# Reshaping a minibinder against a GNAT acetyltransferase

Our starting design is a 77-residue minibinder that rests two helices against a bacterial N-acetyltransferase of the GNAT family.

Target sequence: MDVRTIGVDDLDLICQHREAMFQEAGFAPGTLRTMTDHFRAWLRPRLADGSYFGFLLTDAGRPVAGIGLMLVDWPPHPAHPTQDRRGYVLNVYVAPTRRRRGLAQQLMALAEAEFARRGVEFAVLHATEAGRPLYQRSGWNQTSEMSKVIAPPAQ

Starting design: SFEVKMAISLLKSAYERNDKNALDASYYIAKKFYKRLSKEDAEKVESGFERAIKNGSKVSKKDYKEMKRIMKKLLKQ

Computed backbone of the complex, before any changes:
Amino acid sequence: MDVRTIGVDDLDLICQHREAMFQEAGFAPGTLRTMTDHFRAWLRPRLADGSYFGFLLTDAGRPVAGIGLMLVDWPPHPAHPTQDRRGYVLNVYVAPTRRRRGLAQQLMALAEAEFARRGVEFAVLHATEAGRPLYQRSGWNQTSEMSKVIAPPAQ
Amino acid sequence: SFEVKMAISLLKSAYERNDKNALDASYYIAKKFYKRLSKEDAEKVESGFERAIKNGSKVSKKDYKEMKRIMKKLLKQ
Repeated sequence: MDVRTIGVDDLDLICQHREAMFQEAGFAPGTLRTMTDHFRAWLRPRLADGSYFGFLLTDAGRPVAGIGLMLVDWPPHPAHPTQDRRGYVLNVYVAPTRRRRGLAQQLMALAEAEFARRGVEFAVLHATEAGRPLYQRSGWNQTSEMSKVIAPPAQ
Repeated sequence: SFEVKMAISLLKSAYERNDKNALDASYYIAKKFYKRLSKEDAEKVESGFERAIKNGSKVSKKDYKEMKRIMKKLLKQ
């Protein structure tokens, strides 16, 4: 199992990982098609300038797992009192046939090391119900963040 | 050890793809296990990273082979 950084040629793969993750979380296919079309356009320039970064795990050159990383503008906060940014983890995905082998844990370790290398003091993610135990075992804490749908997506 | 395996694999990516991000990530992780290497071996690995960084993040074949050989010692324990 090898690791490499993501690059511009991984655009479609990252879109596939993100869509698969949300499909497994139960989101409707029409919603996901709309999301993926907009996400692809959003992702392309960010892969090009490196503001979306991360890692892939490969087996004989074939990607089998991935993770996306960003820095998000955020006001100084008690968790990062001198920084106007925090890390954000997204698109953690392991191919179904490769699960329960510690690959997601490896990706999270890579993410934490990369944020540390960049001097990031605090990072967040939004866990799916399926992913929550993994993140908790890796030392991620549940927070008091609340969410509300203000305008439901069109049917 | 995941740290050693990750550092070796990222170094391979840096060597094969001239990947600055992989080199920098490998270097950061490798520093965490220098204490598990002899002083001479740690200095050789550190020097290899420093040469690559000064040379536009390009890892020479000689340095790649030597650094990989040294790091792999920790996987055989």

None of these binders has been made or assayed, so every structure and outcome is a computed prediction.

The binder's first helix runs along the target's strand residues Asp2, Val3 and Arg4, and also reaches its Phe55, Gln106 and Leu110. Asp19, in the binder's connecting loop, hydrogen-bonds to target Thr5. The second helix lies against the target's helical Ala113, Ala116 and Arg117. Each mutant is made from the best design so far, the incumbent, and judged against it.

## 1. Is Arg17His/Ala22Arg a predicted upgrade over the incumbent?

No, it is a large downgrade, and the model cannot place it reliably. Arg17, in the first helix, sits near the like-charged target Arg4, while Ala22, in the second, grazes target Thr5. A long arginine may crowd that spot, but either substitution could be responsible.

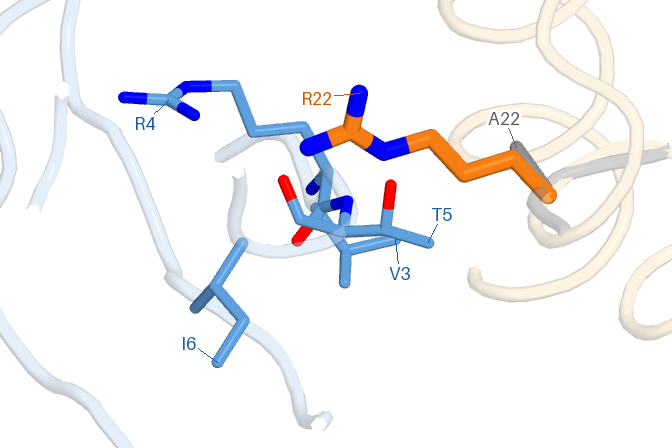
Ala22Arg overlaid on the earlier pose near target Val3, Arg4, Thr5 and Ile6, with the old side chain gray, the new one orange and the target's residues blue. In every panel, a dashed line is a polar contact in that particular model; the text follows the consensus of the predictions, so the two can differ.

## 2. Does predicted binding go up, down or stay flat after Asp24Ala?

Down. Asp24, in the second helix, packs against target Arg117 and forms a salt bridge with it. Alanine keeps the contact but offers no charge and little surface, and either shortfall could explain the drop.

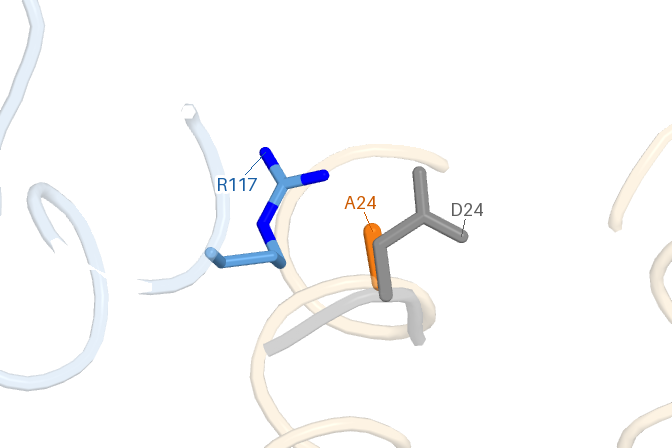
Asp24Ala beside target Arg117.

## 3. Does Phe2Met/Tyr28Phe improve modelled binding?

Yes, and this mutant becomes the incumbent. At the start of the first helix, flexible Met2 meets target Gln105, where phenylalanine met Gln106. In the second helix, Phe28 keeps tyrosine's contacts with target Ala116 and Arg117 but leaves Ala113. This comparison alone cannot divide the credit.

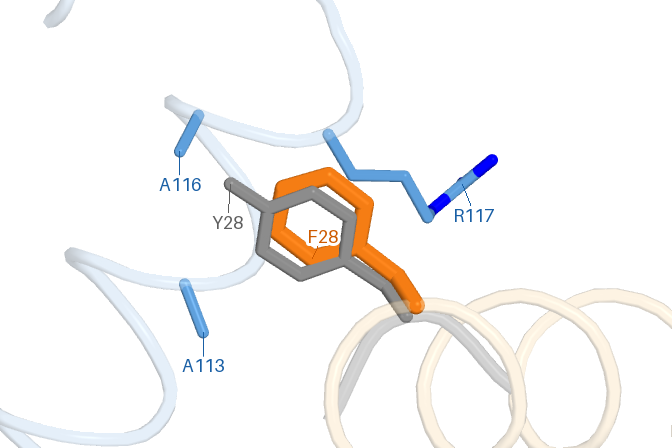
Tyr28Phe with target Ala113, Ala116 and Arg117.

## 4. Would Asp24Tyr be expected to give us a better binder?

No, a worse one. In the incumbent's model, Asp24 touches target Arg117 without a salt bridge, and tyrosine touches it too. Aromatic rings can stack on arginine, but no benefit appears here, and the contacts leave the decline unexplained.

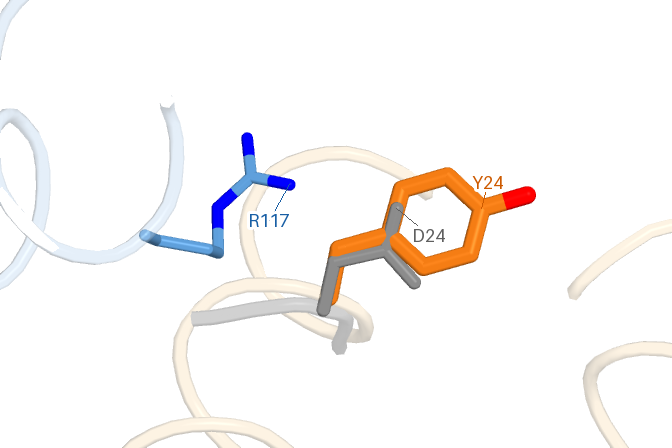
Asp24Tyr beside target Arg117.

## 5. How is Ser13Asp/Arg17Trp predicted to fare?

It fares far worse, with no dependable binding arrangement. Ser13 and Arg17, a turn apart on the first helix, both lean on target Arg4. Aspartate might seem a natural partner for that arginine, but it arrives with a bulky tryptophan, and we cannot separate their effects.

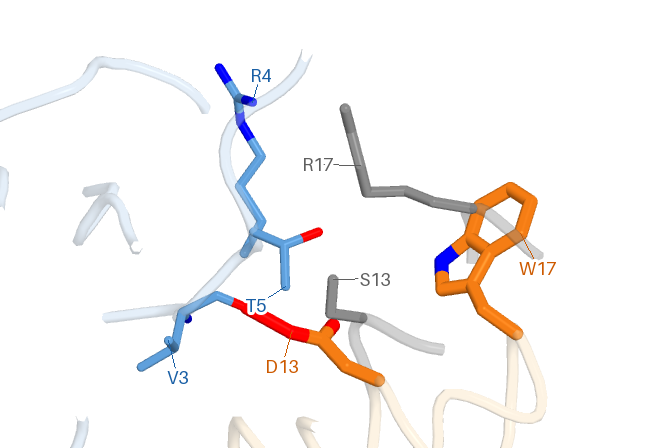
Ser13Asp/Arg17Trp with target Val3, Arg4 and Thr5.

## 6. Could Phe28Tyr boost predicted binding?

No, it likely stays level, and we keep Phe28. Both rings rest on target Ala116 and Arg117, so the hydroxyl seems to matter little. Since this reverses half of the third mutant at no clear cost, Met2 probably supplied that gain.

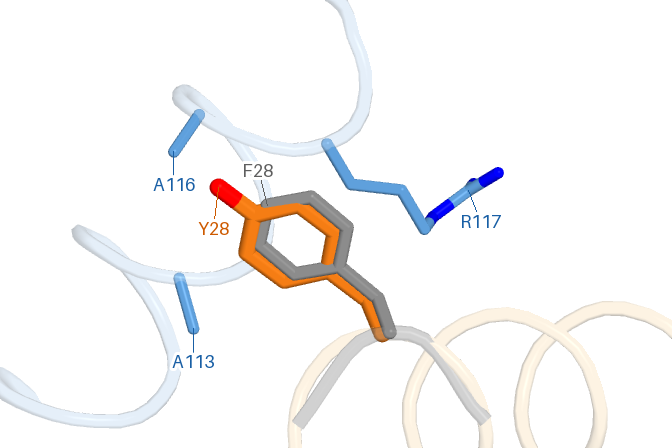
Phe28Tyr with target Ala113, Ala116 and Arg117.

## 7. Is Arg17Phe an upgrade in the model?

No, it is a downgrade. Phenylalanine removes the like-charge pairing with target Arg4 but finds no lasting contact of its own, and binder Ser9 loses its hydrogen bond to the backbone of target Val3. Arginine's packing may be worth more than its repulsion costs.

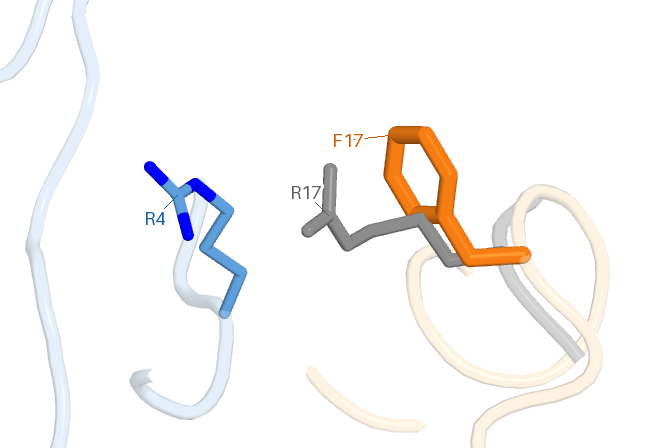
Arg17Phe near target Arg4.

## 8. Which way does computed binding move after Ala25Arg/Phe28Tyr?

Sharply down, and the binder's placement becomes uncertain. Tyr28 alone makes little difference, which points to Arg25. Ala25, in the second helix, lightly brushes target Glu114 and Arg117, and a long, charged replacement may be hard to accommodate between the two proteins.

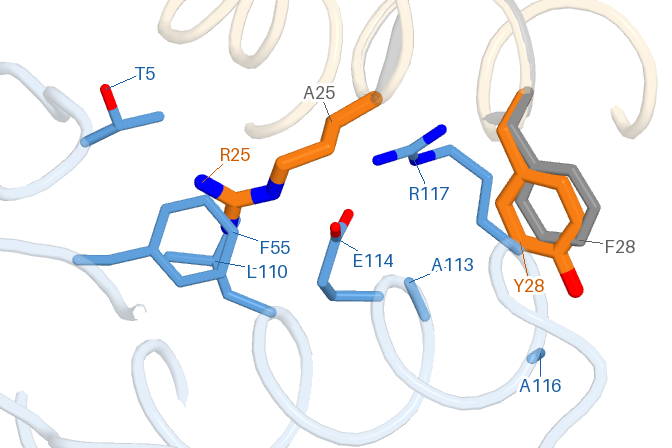
Ala25Arg/Phe28Tyr overlaid on the earlier pose, with target Thr5, Phe55, Leu110, Ala113, Glu114, Ala116 and Arg117.

## 9. Has predicted binding improved with Ser13Trp?

Yes, and we carry Trp13 forward. Like serine it packs against target Arg4, but it adds a hydrogen bond to target Thr5. Among several nearby shifts, binder Leu10 reaches target Arg4, and binder Arg17 no longer crowds that positive charge. The broad indole and the new bond plausibly both help.

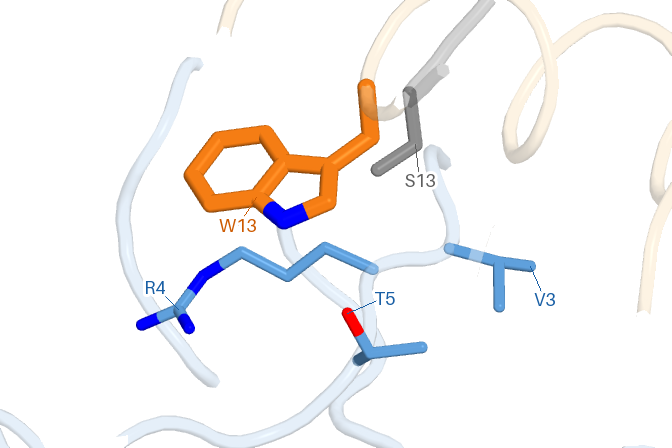
Ser13Trp with target Val3, Arg4 and Thr5.

## 10. Should we expect a better binder from Asp19Tyr/Asp24Glu?

No, a much worse one, with no trustworthy docking. The loop's Asp19 hydrogen-bonds to target Thr5, and Asp24 here forms a salt bridge with target Arg117. Glutamate preserves the charge, so the bulky tyrosine is the likelier cause, though it is not tried alone.

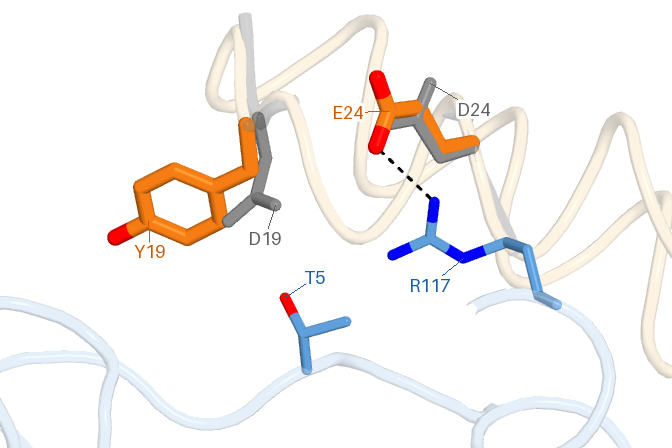
Asp19Tyr/Asp24Glu with target Thr5 and Arg117.

## 11. How does Lys12Met/Lys32Leu fare in the prediction?

It fares worse. Lys12 only skims target Asp2, and Lys32 target Ala113, and neither hydrophobic replacement holds a contact. Binder Ser9 also moves its hydrogen bond from the backbone of target Val3 to Asp2. Losing a positive charge near that aspartate may contribute.

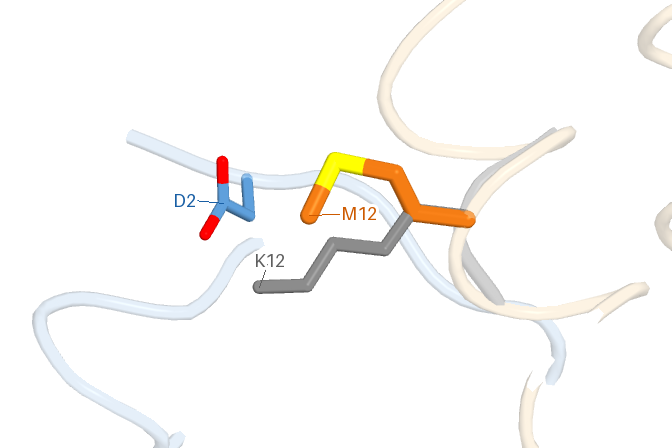
Lys12Met near target Asp2.

## 12. Might Asp24Phe/Ile29Trp strengthen modelled binding?

No, it likely weakens it greatly. In the second helix, Trp29 packs on target Ala109, Leu110 and Ala113, where isoleucine made only glancing contact. But Phe24 forfeits the salt bridge to target Arg117, binder Asn21 leaves target Thr5, and binder Ser9 loses its bond to target Val3. Two large rings may be pushing the helices out of place.

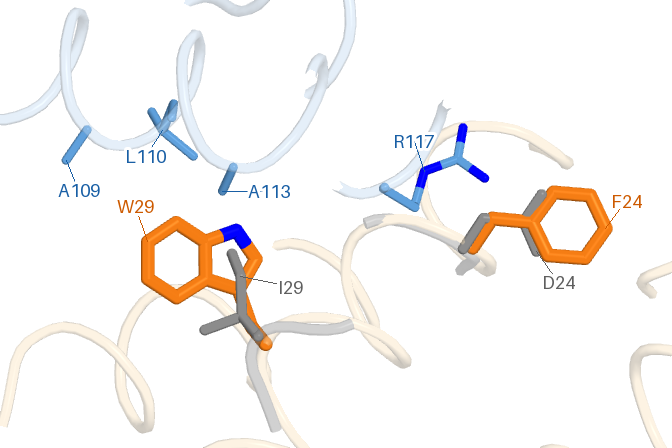
Asp24Phe/Ile29Trp with target Ala109, Leu110, Ala113 and Arg117.

## 13. Is Asn21Pro a computed upgrade over the incumbent?

Yes, it is an upgrade, and Pro21 stays. Both residues pack against target Thr5, so the contacts do not explain the gain. Position 21 lies near the start of the second helix, where proline's restricted backbone often fits well and may steady the fold.

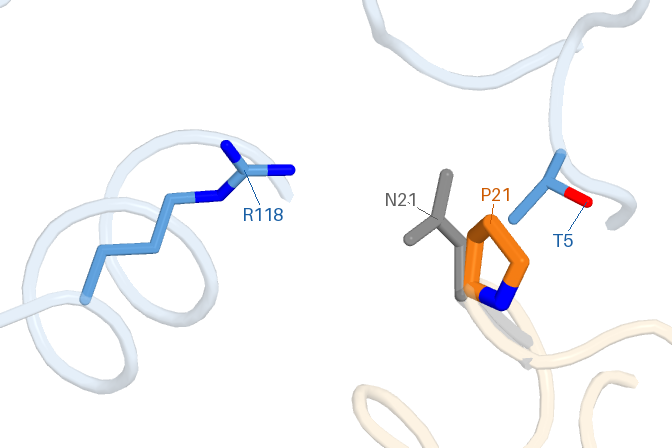
Asn21Pro with target Thr5 and Arg118.

## 14. Does predicted binding rise, fall or hold after Met6Ala/Ala25Gly?

It falls steeply. Met6, in the first helix, packs on target Gln106 and Leu110, and Ala25 now rests on target Phe55. Their smaller replacements scarcely reach the target. Both remove nonpolar surface, and glycine may also loosen the helix.

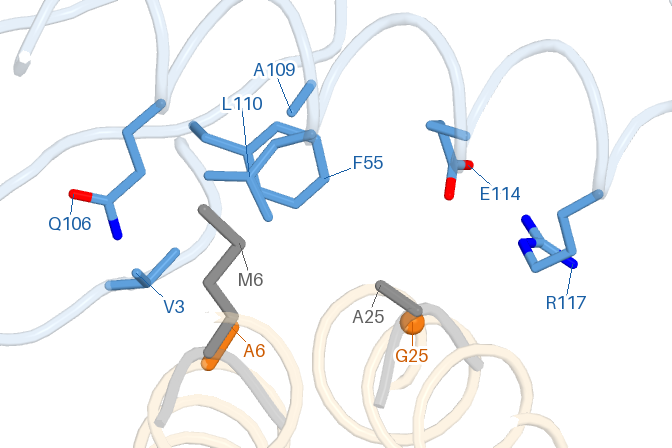
Met6Ala/Ala25Gly with target Val3, Phe55, Gln106, Ala109, Leu110, Glu114 and Arg117.

## 15. Does Met6Glu/Ser9Ile improve on the incumbent's predicted binding?

No, binding declines severely, and the model settles on no convincing complex. Glutamate brings a charge to the position facing target Leu110, while isoleucine lacks the hydroxyl with which Ser9 bonds to the backbone of target Val3. Either could be damaging.

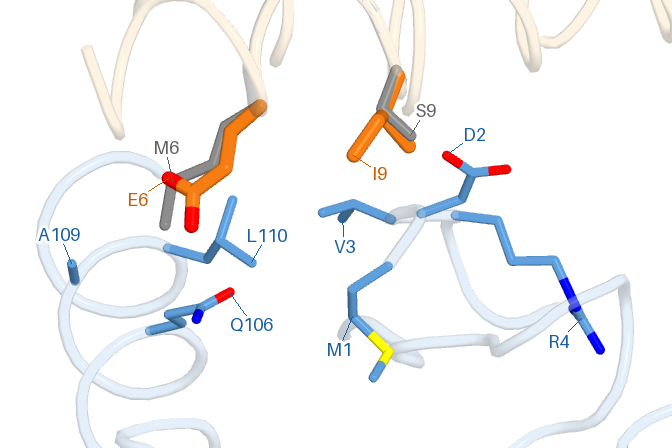
Met6Glu/Ser9Ile overlaid on the earlier pose, with target Met1, Asp2, Val3, Arg4, Gln106, Ala109 and Leu110.

## 16. Would Trp13Ser/Ala25Leu give a better binder in the model?

Yes, and it becomes the incumbent. Where alanine packed only on target Phe55, Leu25 also reaches Ala113, Glu114 and Arg117. Ser13 gives up tryptophan's bond to target Thr5 but bonds to the backbone of target Val3, and binder Leu10 gains target Leu110. Leucine filling a hollow is an attractive explanation, although the two substitutions are not separated here.

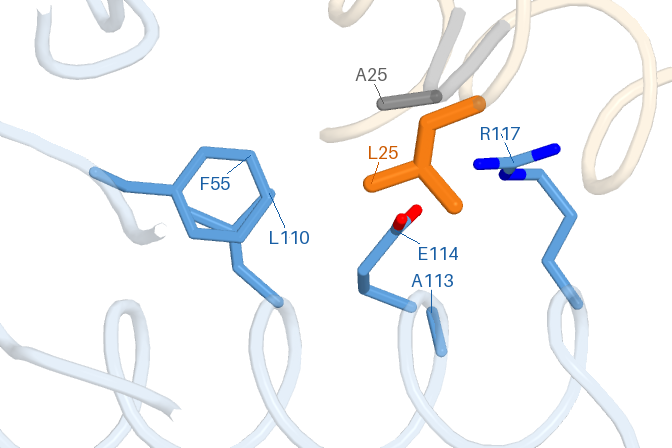
Ala25Leu with target Phe55, Leu110, Ala113, Glu114 and Arg117.

## 17. How is Asp24Ile expected to fare against the target?

About equally, so Asp24 remains. The incumbent's aspartate packs on target Arg117 without a salt bridge, and isoleucine does the same. With Leu25 alongside, a negative charge here appears dispensable.

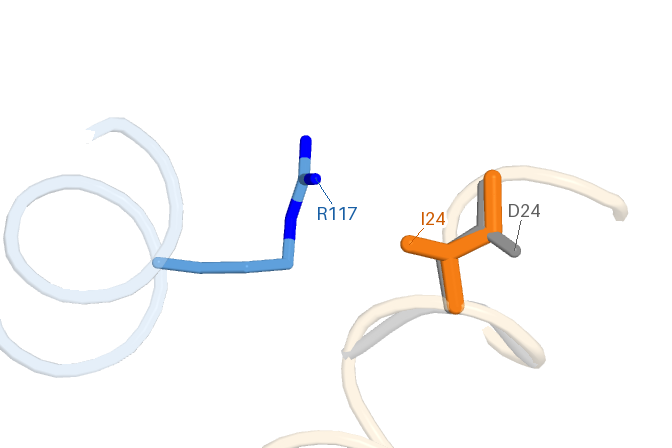
Asp24Ile beside target Arg117.

## 18. Could Glu3Met boost computed binding?

No, it likely stays level, and Glu3 is kept. Neither side chain at this first-helix position keeps contact with the target, so added hydrophobic surface presumably has nothing to work with.

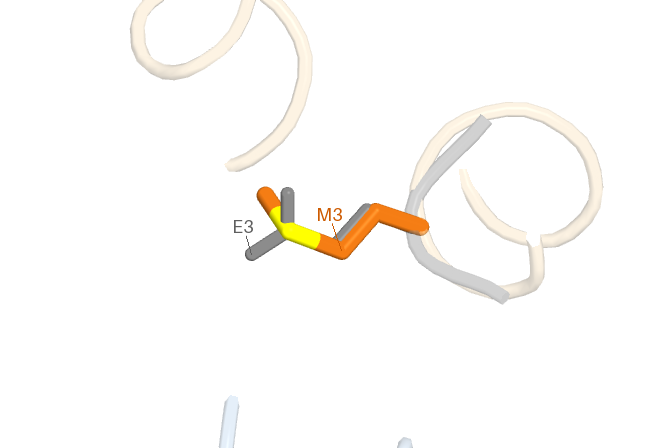
Glu3Met, with no target residue near enough to draw.

## 19. Is Arg17Lys/Phe28Leu a predicted upgrade?

No, it is a large downgrade. Lys17 keeps the like charge near target Arg4 but loses the packing, and Leu28 holds target Arg117 but not Ala116. The binder's Ser13 and Asp19 lose their bonds to the backbone of target Val3 and Thr5. Binder Asp24 regains its salt bridge to target Arg117, apparently too little to compensate.

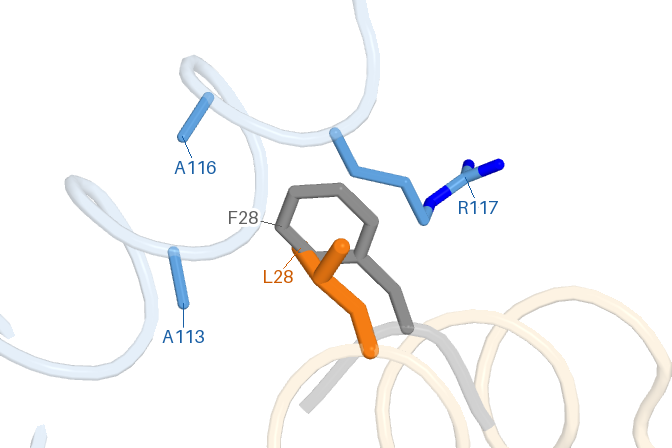
Phe28Leu with target Ala113, Ala116 and Arg117.

## What does this target want from a binder?

The best design is the sixteenth mutant, which differs from the start by Phe2Met/Asn21Pro/Ala25Leu/Tyr28Phe. It is predicted to bind far better than the start, through a confidently modelled interface.

Final design: SMEVKMAISLLKSAYERNDKPALDLSYFIAKKFYKRLSKEDAEKVESGFERAIKNGSKVSKKDYKEMKRIMKKLLKQ

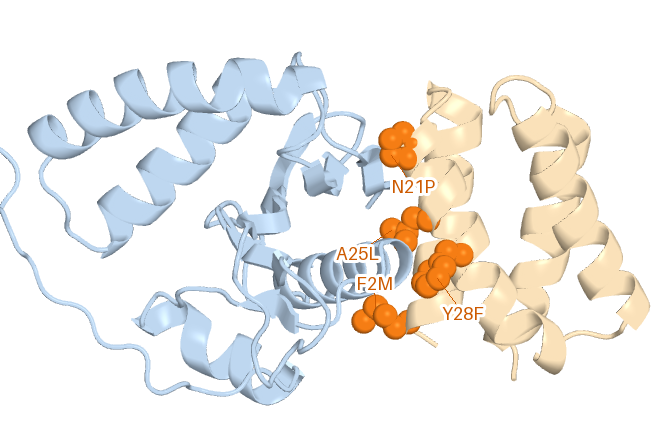
The final complex, with the target pale blue, the binder pale orange and side chains that differ from the start as orange spheres.

The predictions favor a nonpolar center, with the binder's Met6, Leu10 and Leu25 covering the target's Val3, Phe55, Leu110 and Ala113. Beside it they favor methionine at binder position 2, near target Gln105, and phenylalanine or tyrosine at 28, against target Ala116 and Arg117.

Along the target's strand they favor hydrogen-bonding partners: Ser13 for the backbone of target Val3 and Asp19 for target Thr5, with Pro21 packed nearby. Tryptophan also suits position 13 in an earlier design. Binder Lys12 pairs with target Asp2, and every mutant replacing binder Arg17 does worse, despite that residue's like-charged neighbor, target Arg4. Position 24 accepts aspartate or, in the final design, isoleucine.

The predictions discourage alanine or aromatic rings at 24 and arginine at 25. On the weaker evidence of paired substitutions, they also discourage shrinking or charging position 6, glycine at 25, and large rings at 19 or 29.